Minibinder Substitutions against an HPr Family Phosphocarrier Protein

The target is an HPr family phosphocarrier protein from a Gammaproteobacteria bacterium; the chain shown may be one domain of it.

Target sequence: MREFDFKVHHRHGLHARPAAHVVAMTSEFDSRVRVIYNNQEVDGKSILGLLSLAAPHGACVRVKVDGPDERQVQARLLALFDHTNQEFIPSDTNE

Starting binder sequence: SEEEEEIKEIITILQKTMPKEVKTKGLSKEAREQLIKDYQQFIDLLKKGGPNAEEAFQKKFAQ

This is the structural model for those sequences.
Amino acid sequence: MREFDFKVHHRHGLHARPAAHVVAMTSEFDSRVRVIYNNQEVDGKSILGLLSLAAPHGACVRVKVDGPDERQVQARLLALFDHTNQEFIPSDTNE
Amino acid sequence: SEEEEEIKEIITILQKTMPKEVKTKGLSKEAREQLIKDYQQFIDLLKKGGPNAEEAFQKKFAQ
């Protein structure tokens, strides 16, 4: 079993678009995915479940992945959330 | 528009994943029918409101 945290950097939180991308990915794997926020635990393969968490921008969300491909799911989730939160791209270049 | 294409993508994902969720959870017939109704309501809200659909959905189901 893999257990890890990620931070919701998306400006509007874990809303329909990031939740849909999570489910599209987790549905490809056999591992069970549980997502925990604010003492609520939901199925990480359920977009309605993810949306019901109402995790806002800046929320720290815990994920538990248990299955034969759990390591791949962890890597994909961490990469997905880095990609999805690109609005925090450093803008040091004042052009 | 880019908003409309995002909504279509989300709806496609919902239509793919909802049958898997229903099958995996081992729901009663009544609970399964209610879950399908909830998905359909969410899809309808997405078609009408895009980003505002999430707020409407959360109000309706989060209580």

All structures and binding outcomes described here are computed estimates drawn from predicted interfaces, and none has been measured.

The first variant changes isoleucine 13 to leucine and glutamate 54 to tyrosine. In the starting binder, Ile13 lies on helix 1 against the target's Ala20 and Ala24. Glu54, on helix 3, rests against the target's His15 and Ala16, and its side chain hydrogen-bonds to the backbone of Ala16. The pair is predicted to diminish binding, so the starting binder remains the running best. The model finds no trustworthy placement for the variant, so there are no new contacts to read. Tyrosine's bulk beside the small Ala16 may be part of the trouble, but the two substitutions are not separated.

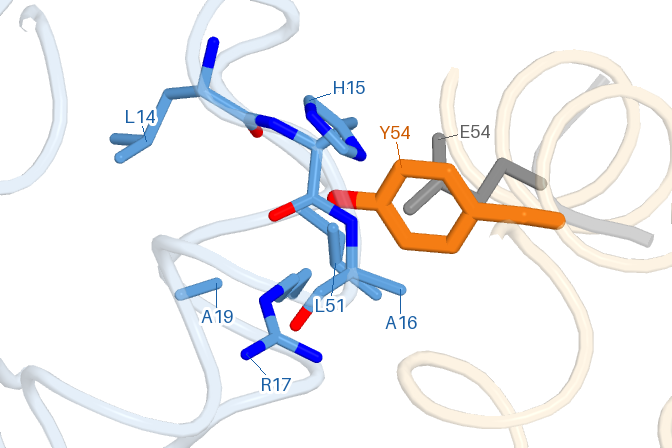
Glutamate 54 to tyrosine, with the old side chain gray, the new one orange and target residues including His15 and Ala16 blue; the variant is laid onto the earlier design's pose. Only one of the repeated predictions is pictured each time, with dashes for its possible hydrogen bonds; some don't hold up in repeat predictions, and the text doesn't count them.

The next variant changes glutamate 6 to lysine and lysine 25 to arginine. Glu6, on helix 1, forms a salt bridge with the target's Arg17 and packs against it. Lys25, in the loop after that helix, lies against the target's Asp43. Together the substitutions are predicted to diminish binding, and neither is kept. Again the modelled complex is too uncertain to interpret. Position 25 keeps its positive charge, whereas position 6 reverses its own opposite a positive arginine, so repulsion there is a reasonable suspicion.

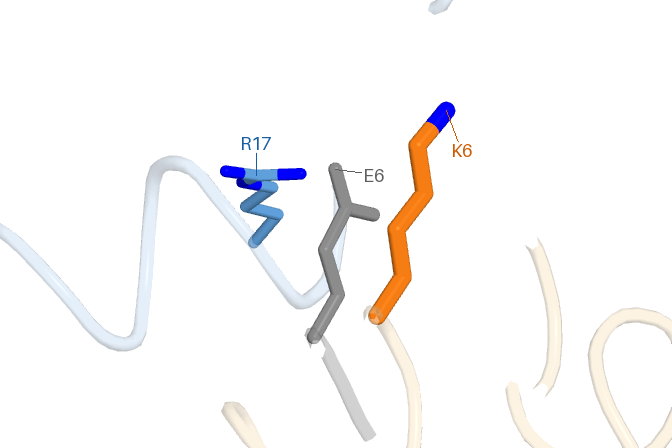
Glutamate 6 to lysine, shown with the target's Arg17.

Lysine 25 to arginine returns in the following variant, now beside phenylalanine 42 to leucine. Lys25 still touches the target's Asp43, and Phe42, on helix 2, packs on the target's Leu48 and Leu51. Predicted binding is about unchanged, and the running best stays as it was. Leu42 keeps Leu51 but lets go of Leu48, while Arg25 has no lasting contact. Elsewhere, the side chain of Gln58 gains a hydrogen bond to the backbone of the target's Leu14, and Ile10 loses Ala16. Leucine is smaller than phenylalanine but still nonpolar, which may be why the exchange is tolerated in this pose.

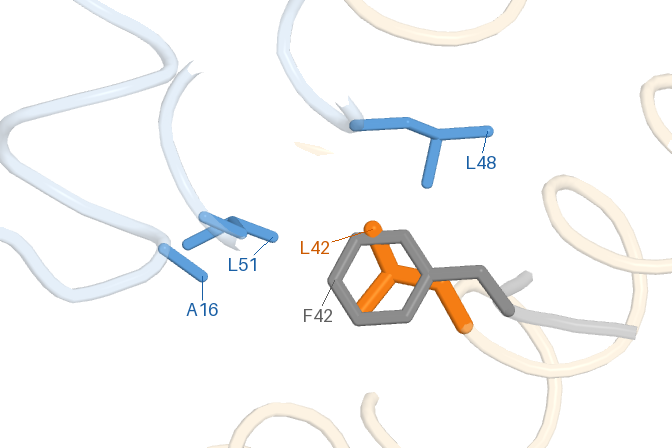
Phenylalanine 42 to leucine, with the target's Leu48 and Leu51 among the residues drawn.

Two positions on helix 1 change next: isoleucine 10 to methionine and glutamate 21 to phenylalanine. Ile10 packs on the target's Ala16, Arg17 and Ala20, while Glu21 hydrogen-bonds to Ser46 and lies against it. This variant is predicted to boost binding by a wide margin, and both substitutions are carried forward. Met10 keeps Ala16 and Arg17; Phe21 leaves Ser46 for Ser27 and Lys45. The whole pose shifts as well. Glu9 now forms a salt bridge with Arg17, Lys20 reaches Ser27, and the backbone of Lys25 hydrogen-bonds to Asp30 as that residue leaves Asp43. In exchange, Ile13 gives up Ala24 and Thr17 gives up Val23. The new charge pair at Arg17 may contribute, but the gain cannot be divided between the two substitutions.

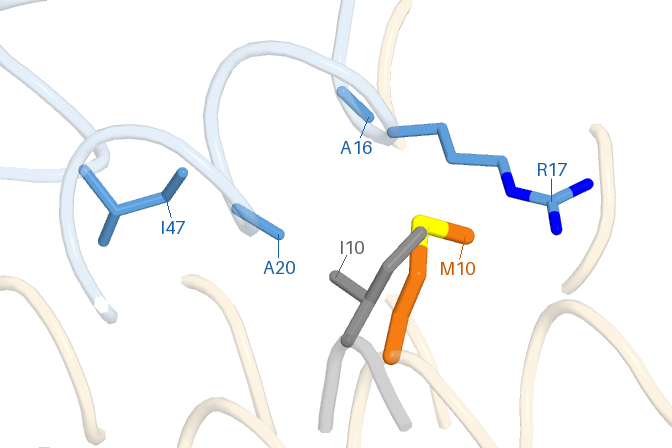
Isoleucine 10 to methionine, shown near the target's Ala16, Arg17 and Ala20.

A single substitution follows on helix 3, phenylalanine 61 to leucine. Phe61 has no lasting contact with the target. The change is predicted to boost binding, clearly though less dramatically, and Leu61 joins the running best. It now packs on the target's Ser52. The smaller side chain probably fits this edge of the interface better than the bulky aromatic ring.

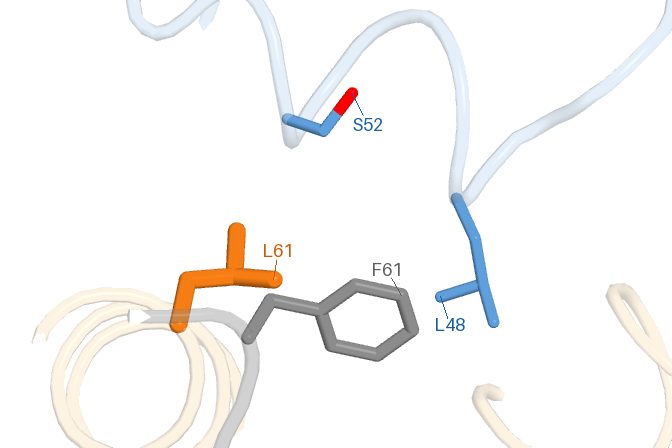
Phenylalanine 61 to leucine, with the target's Leu48 and Ser52.

On helix 2, aspartate 38 becomes leucine and glutamine 41 becomes glutamate. Asp38 hydrogen-bonds to the target's Ser46 and packs on Leu48, which Gln41 also touches. The variant is predicted to diminish binding severely, and the running best is retained. No reliable pose emerges. Glutamate places a charge where glutamine met a nonpolar leucine, a plausible cost, but the share owed to each substitution is unknown.

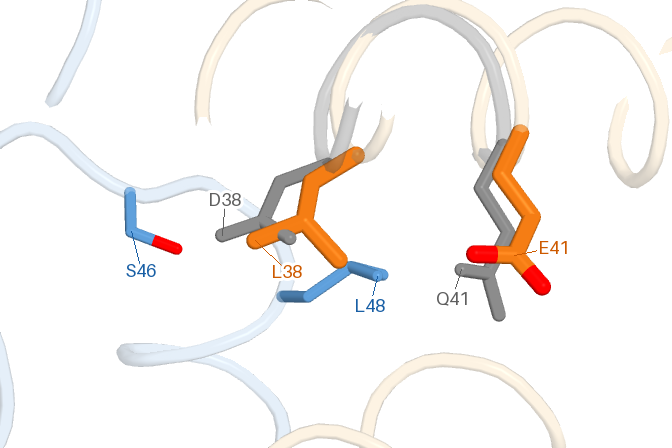
Aspartate 38 to leucine and glutamine 41 to glutamate, laid onto the earlier design's pose, with the target's Ser46 and Leu48.

Lysine 25 to proline is now combined with phenylalanine 42 to asparagine. Lys25 packs on the target's Asp30 and hydrogen-bonds to it through its own backbone. Since the pose shifted, Phe42 spans the target's Ala16, Ile47, Leu48 and Leu51. The pair is predicted to diminish binding greatly, and neither substitution is kept. The model offers no dependable arrangement. Asparagine is small and polar, a poor match for that largely nonpolar group, though the proline may also do harm.

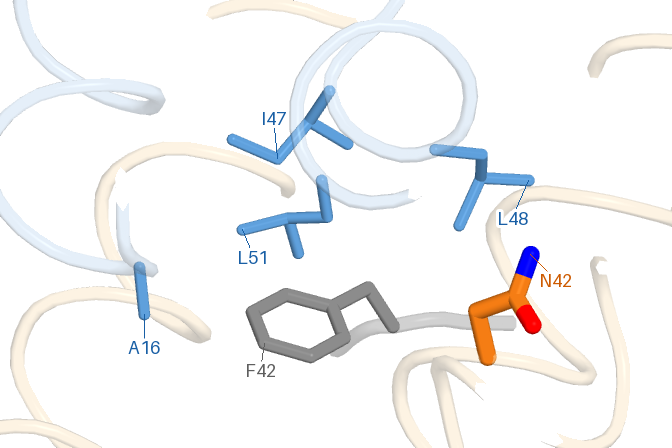
Phenylalanine 42 to asparagine, with the target's Ala16, Ile47, Leu48 and Leu51.

Glutamate 6 to lysine comes back, this time with tyrosine 39 to glutamate. Glu6 pairs with the target's Arg17. Tyr39, on helix 2, packs on Val23 and Ile47, and its side chain hydrogen-bonds to the backbone of Lys45. This variant is predicted to diminish binding, leaving the running best in place. Lys6 still lies against Arg17, but now as a like charge; Glu39 keeps only Ile47. Thr17 regains Val23 and adds Ala24, and Leu14 adds Ala20, evidently without making up the deficit. Repulsion at Arg17 is a likely contributor, alongside whatever the loss of tyrosine costs.

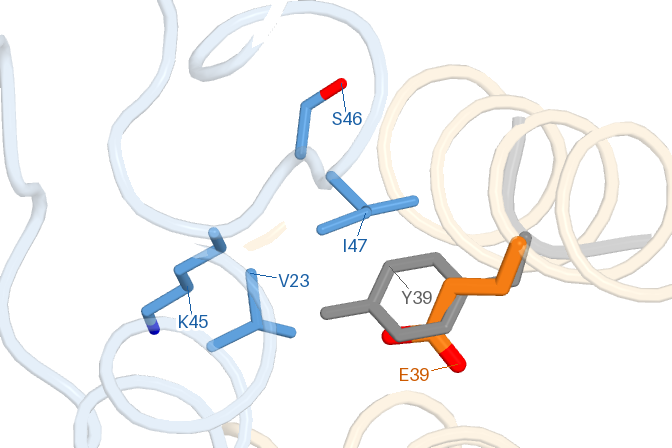
Tyrosine 39 to glutamate, with target residues including Val23, Lys45 and Ile47.

Phenylalanine 42 to isoleucine is tested alone. The phenylalanine still packs on the target's Ala16, Ile47, Leu48 and Leu51. The substitution is predicted to diminish binding strongly and is dropped. Ile42 holds only Ile47. Gln41 also loses Leu48, and Gln58 loses a hydrogen bond to the backbone of Leu51, while Thr17 gains Val23 and Leu61 gains Leu51. Isoleucine is nonpolar too, so the likely shortfall is the size and reach of the aromatic ring.

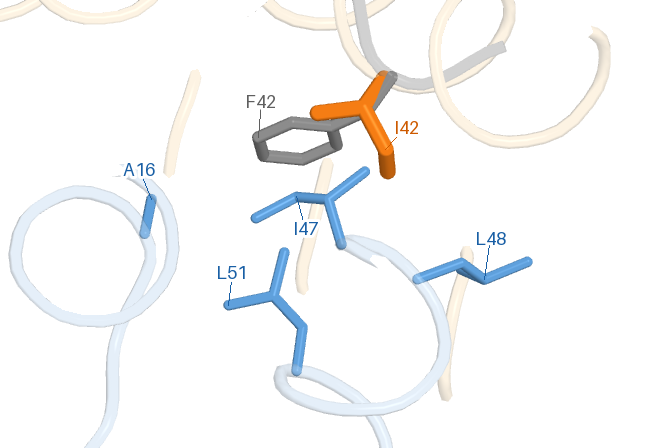
Phenylalanine 42 to isoleucine, beside the target's Ala16, Ile47, Leu48 and Leu51.

Helix 3 changes twice in the next variant: glutamate 54 to arginine and leucine 61 to methionine. Glu54 retains its contacts with the target's His15 and Ala16, including the hydrogen bond to the backbone of Ala16, and Leu61 packs on Ser52. Binding is predicted to diminish, and both substitutions are set aside. Arg54 makes no lasting contact, whereas Met61 touches both Leu51 and Ser52. Gln41 loses Leu48, and Gln58 loses its bond to the backbone of Leu51. The contacts do not show which substitution is responsible.

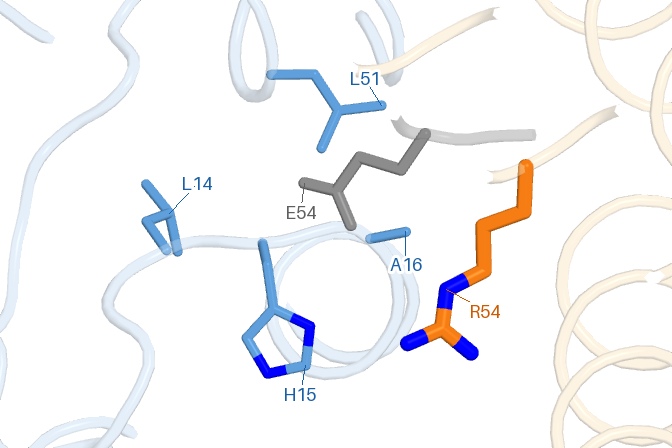
Glutamate 54 to arginine, with the target's His15 and Ala16 among the residues drawn.

Proline 51 to leucine now accompanies glutamate 54 to alanine. Pro51, on helix 3, has no lasting target contact, while Glu54 still touches His15 and Ala16 as before. The pair is predicted to boost binding, and both substitutions enter the running best. Yet Leu51 of the binder also makes no lasting contact, and Ala54 only grazes the target's Ala16. Ile13 gains His21, and the side chain of Gln58 adds a hydrogen bond to the backbone of Leu14 and packs on the target's Leu51. Against this, Asp38 loses its hydrogen bond to Ser46, Gln41 loses Leu48 and Phe57 loses the target's Leu51. The contacts do not settle why the exchange pays.

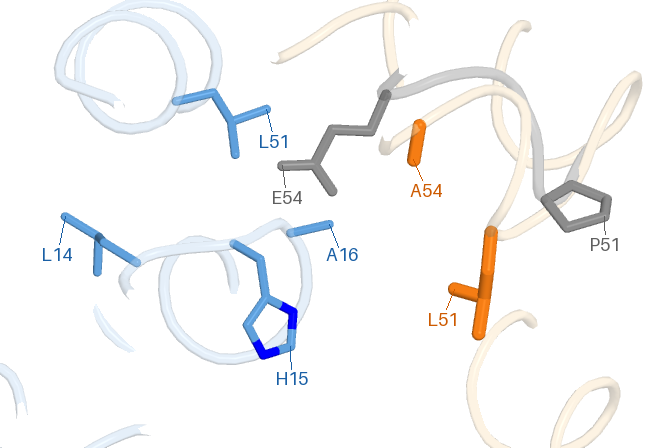
Glutamate 54 to alanine and proline 51 to leucine, with target residues including His15, Ala16 and Leu51.

On helix 2, arginine 32 becomes glutamate and aspartate 38 becomes leucine. Arg32 has no lasting contact, and Asp38 packs on the target's Leu48. The variant is predicted to diminish binding drastically, so the running best stands. Leu38 still packs on Leu48, and Glu32 touches nothing consistently. The salt bridge to Arg17 passes from Glu9 to Glu6; Met10 gains Ala20, and Ile13 trades His21 for Ala24, while Lys20 loses Ser27. These mixed changes do not explain so large a drop.

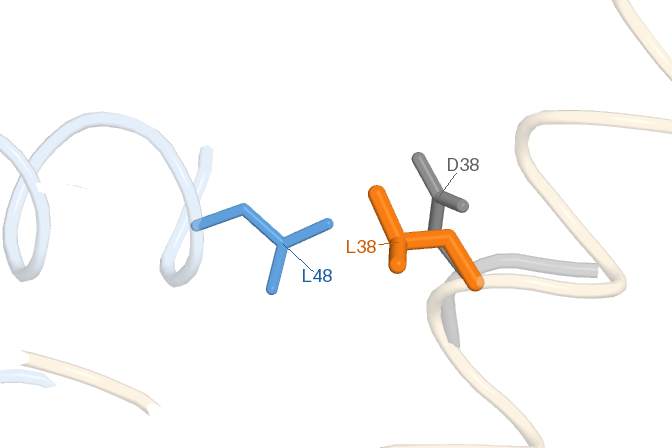
Aspartate 38 to leucine near the target's Leu48, with the old binder laid onto the new pose.

Leucine 14 to alanine stands alone in the next variant. Leu14, on helix 1, packs on the target's Ile47. Trimming it is predicted to diminish binding heavily, and leucine is kept. Ala14 has no lasting contact. Asp38 regains its hydrogen bond to Ser46 and Gln41 regains Leu48, but Ile13 loses His21 and Leu61 loses Leu48. The simplest inference is that alanine is too short to fill the nonpolar space beside Ile47.

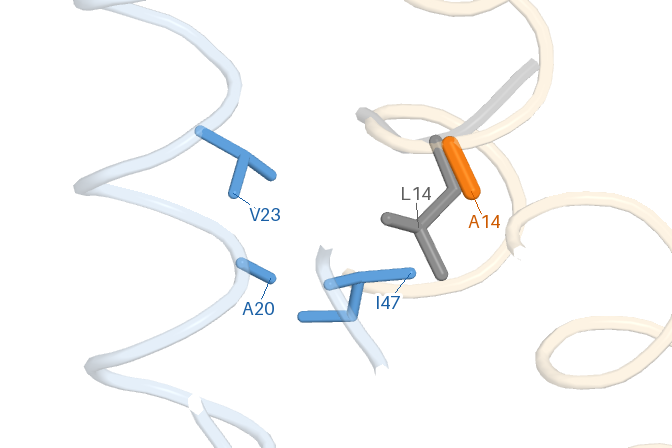
Leucine 14 to alanine, with the target's Ala20, Val23 and Ile47.

Phenylalanine 21 to leucine is paired with aspartate 38 to isoleucine. Phe21 packs on the target's Ser27 and Lys45, and Asp38 on Leu48. The combination is predicted to diminish binding severely, and neither change is retained. With no credible pose, its contacts cannot be compared. Losing the aromatic ring at 21 may matter, but so may the change at 38.

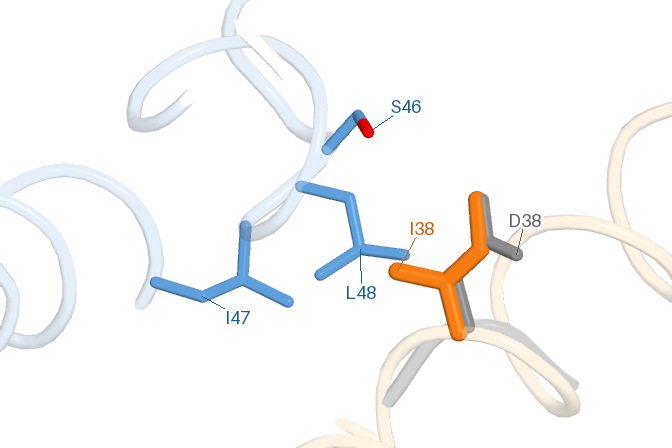
Aspartate 38 to isoleucine, laid onto the earlier design's pose, with the target's Ser46, Ile47 and Leu48.

Phenylalanine 42 to isoleucine reappears with glutamine 58 to histidine. Phe42 makes its usual contacts with Ala16, Ile47, Leu48 and Leu51; the side chain of Gln58 hydrogen-bonds to the backbones of Leu14 and Leu51 and packs on Leu51. Together the changes are predicted to diminish binding by a large margin, and the running best is untouched. Ile42 this time loses only Ala16, and His58 loses only the bond to Leu14. Glu6 gains a salt bridge with Arg17, while Ile13 leaves His21. The smaller, nonaromatic side chain at 42 again looks unfavorable, even with most of its contacts kept.

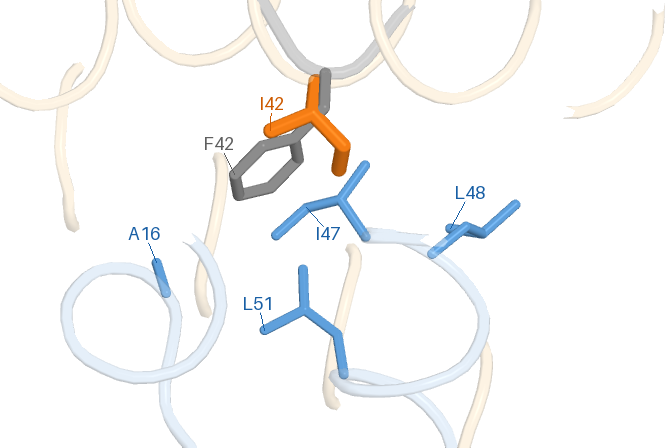
Phenylalanine 42 to isoleucine in the variant that also alters position 58, with the target's Ala16, Ile47, Leu48 and Leu51.

Aspartate 38 to asparagine is then joined by leucine 61 to phenylalanine, which restores the starting residue at 61. Asp38 packs on the target's Leu48, and Leu61 on Leu48 and Ser52. The variant is predicted to diminish binding, and both substitutions are discarded. Asn38 keeps Leu48, but Phe61 keeps only Ser52. Gln41 gains Leu48, Phe57 gains Leu51 and Gln58 gains Ala54, while Ile13 loses His21. The bulkier ring at 61 is a plausible handicap, though the loss of charge at 38 cannot be excluded.

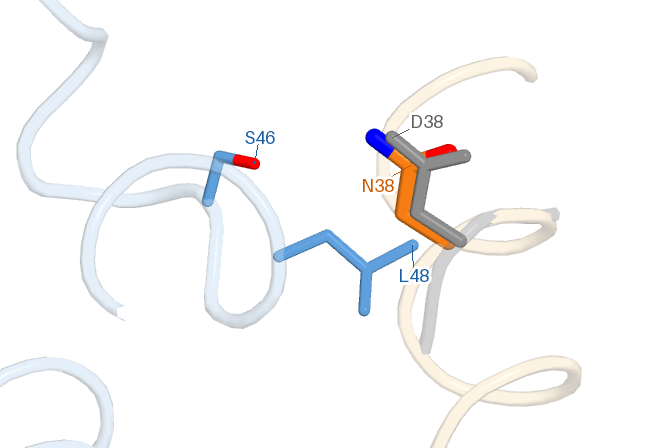
Aspartate 38 to asparagine, with the target's Ser46 and Leu48.

Glutamate 9 to arginine is combined with tyrosine 39 to tryptophan. Glu9 forms a salt bridge with the target's Arg17; Tyr39 packs on Val23 and Ile47, and its side chain hydrogen-bonds to the backbone of Lys45. This variant is predicted to diminish binding profoundly, and neither substitution is adopted. Arg9 has no lasting contact, and Trp39 retains only Ile47. Ile13 loses Ala20 and His21, and Lys20 loses Ser27. Replacing a negative charge with a positive one near Arg17 is a probable cost, but the tryptophan's share is not isolated.

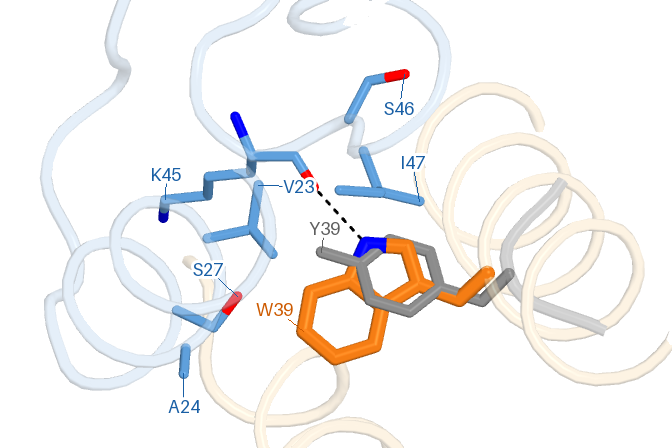
Tyrosine 39 to tryptophan, with target residues including Val23, Lys45 and Ile47.

The overall best is therefore the variant that brought in Leu51 and Ala54, which also carries Met10, Phe21 and Leu61. It is predicted to bind far better than the starting binder, through a confidently modelled interface.

Final binder sequence: SEEEEEIKEMITILQKTMPKFVKTKGLSKEAREQLIKDYQQFIDLLKKGGLNAAEAFQKKLAQ

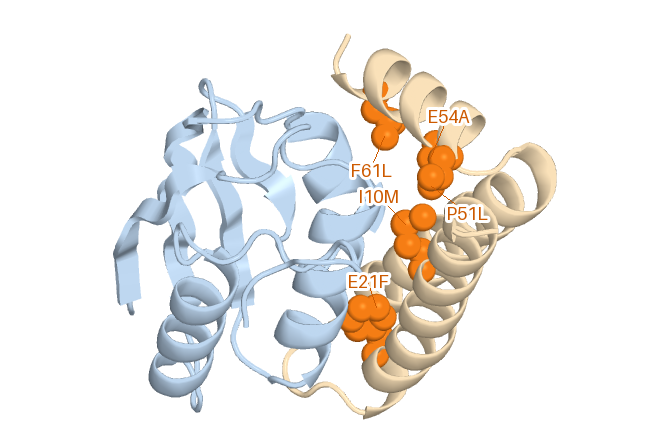
The whole final complex, with the target pale blue, the binder pale orange and the side chains that differ from the start shown as orange spheres.

What the predictions favor is a nonpolar core with charge and polar contacts around it. At the target's Ile47, Leu48 and Leu51, they favor phenylalanine at binder position 42 and leucine at 14; isoleucine at 42 and alanine at 14 each fare much worse when tested alone. Leucine at 42 is tolerated only in the earlier pose, alongside another change. Leucine at 61 is favored over phenylalanine beside Ser52.

Near the target's Arg17, the predictions favor acidic residues at 6 and 9; every variant placing a positive charge there loses ground, though always with a second substitution. Tyrosine at 39, aspartate at 38 and phenylalanine at 21 also look worth keeping, with the same reservation. At 54, small alanine appears in a gain while bulky tyrosine and arginine appear in losses, but never alone. The safest course is to preserve the aromatic and aliphatic core, avoid positive charge facing Arg17, and test paired changes separately before assigning credit.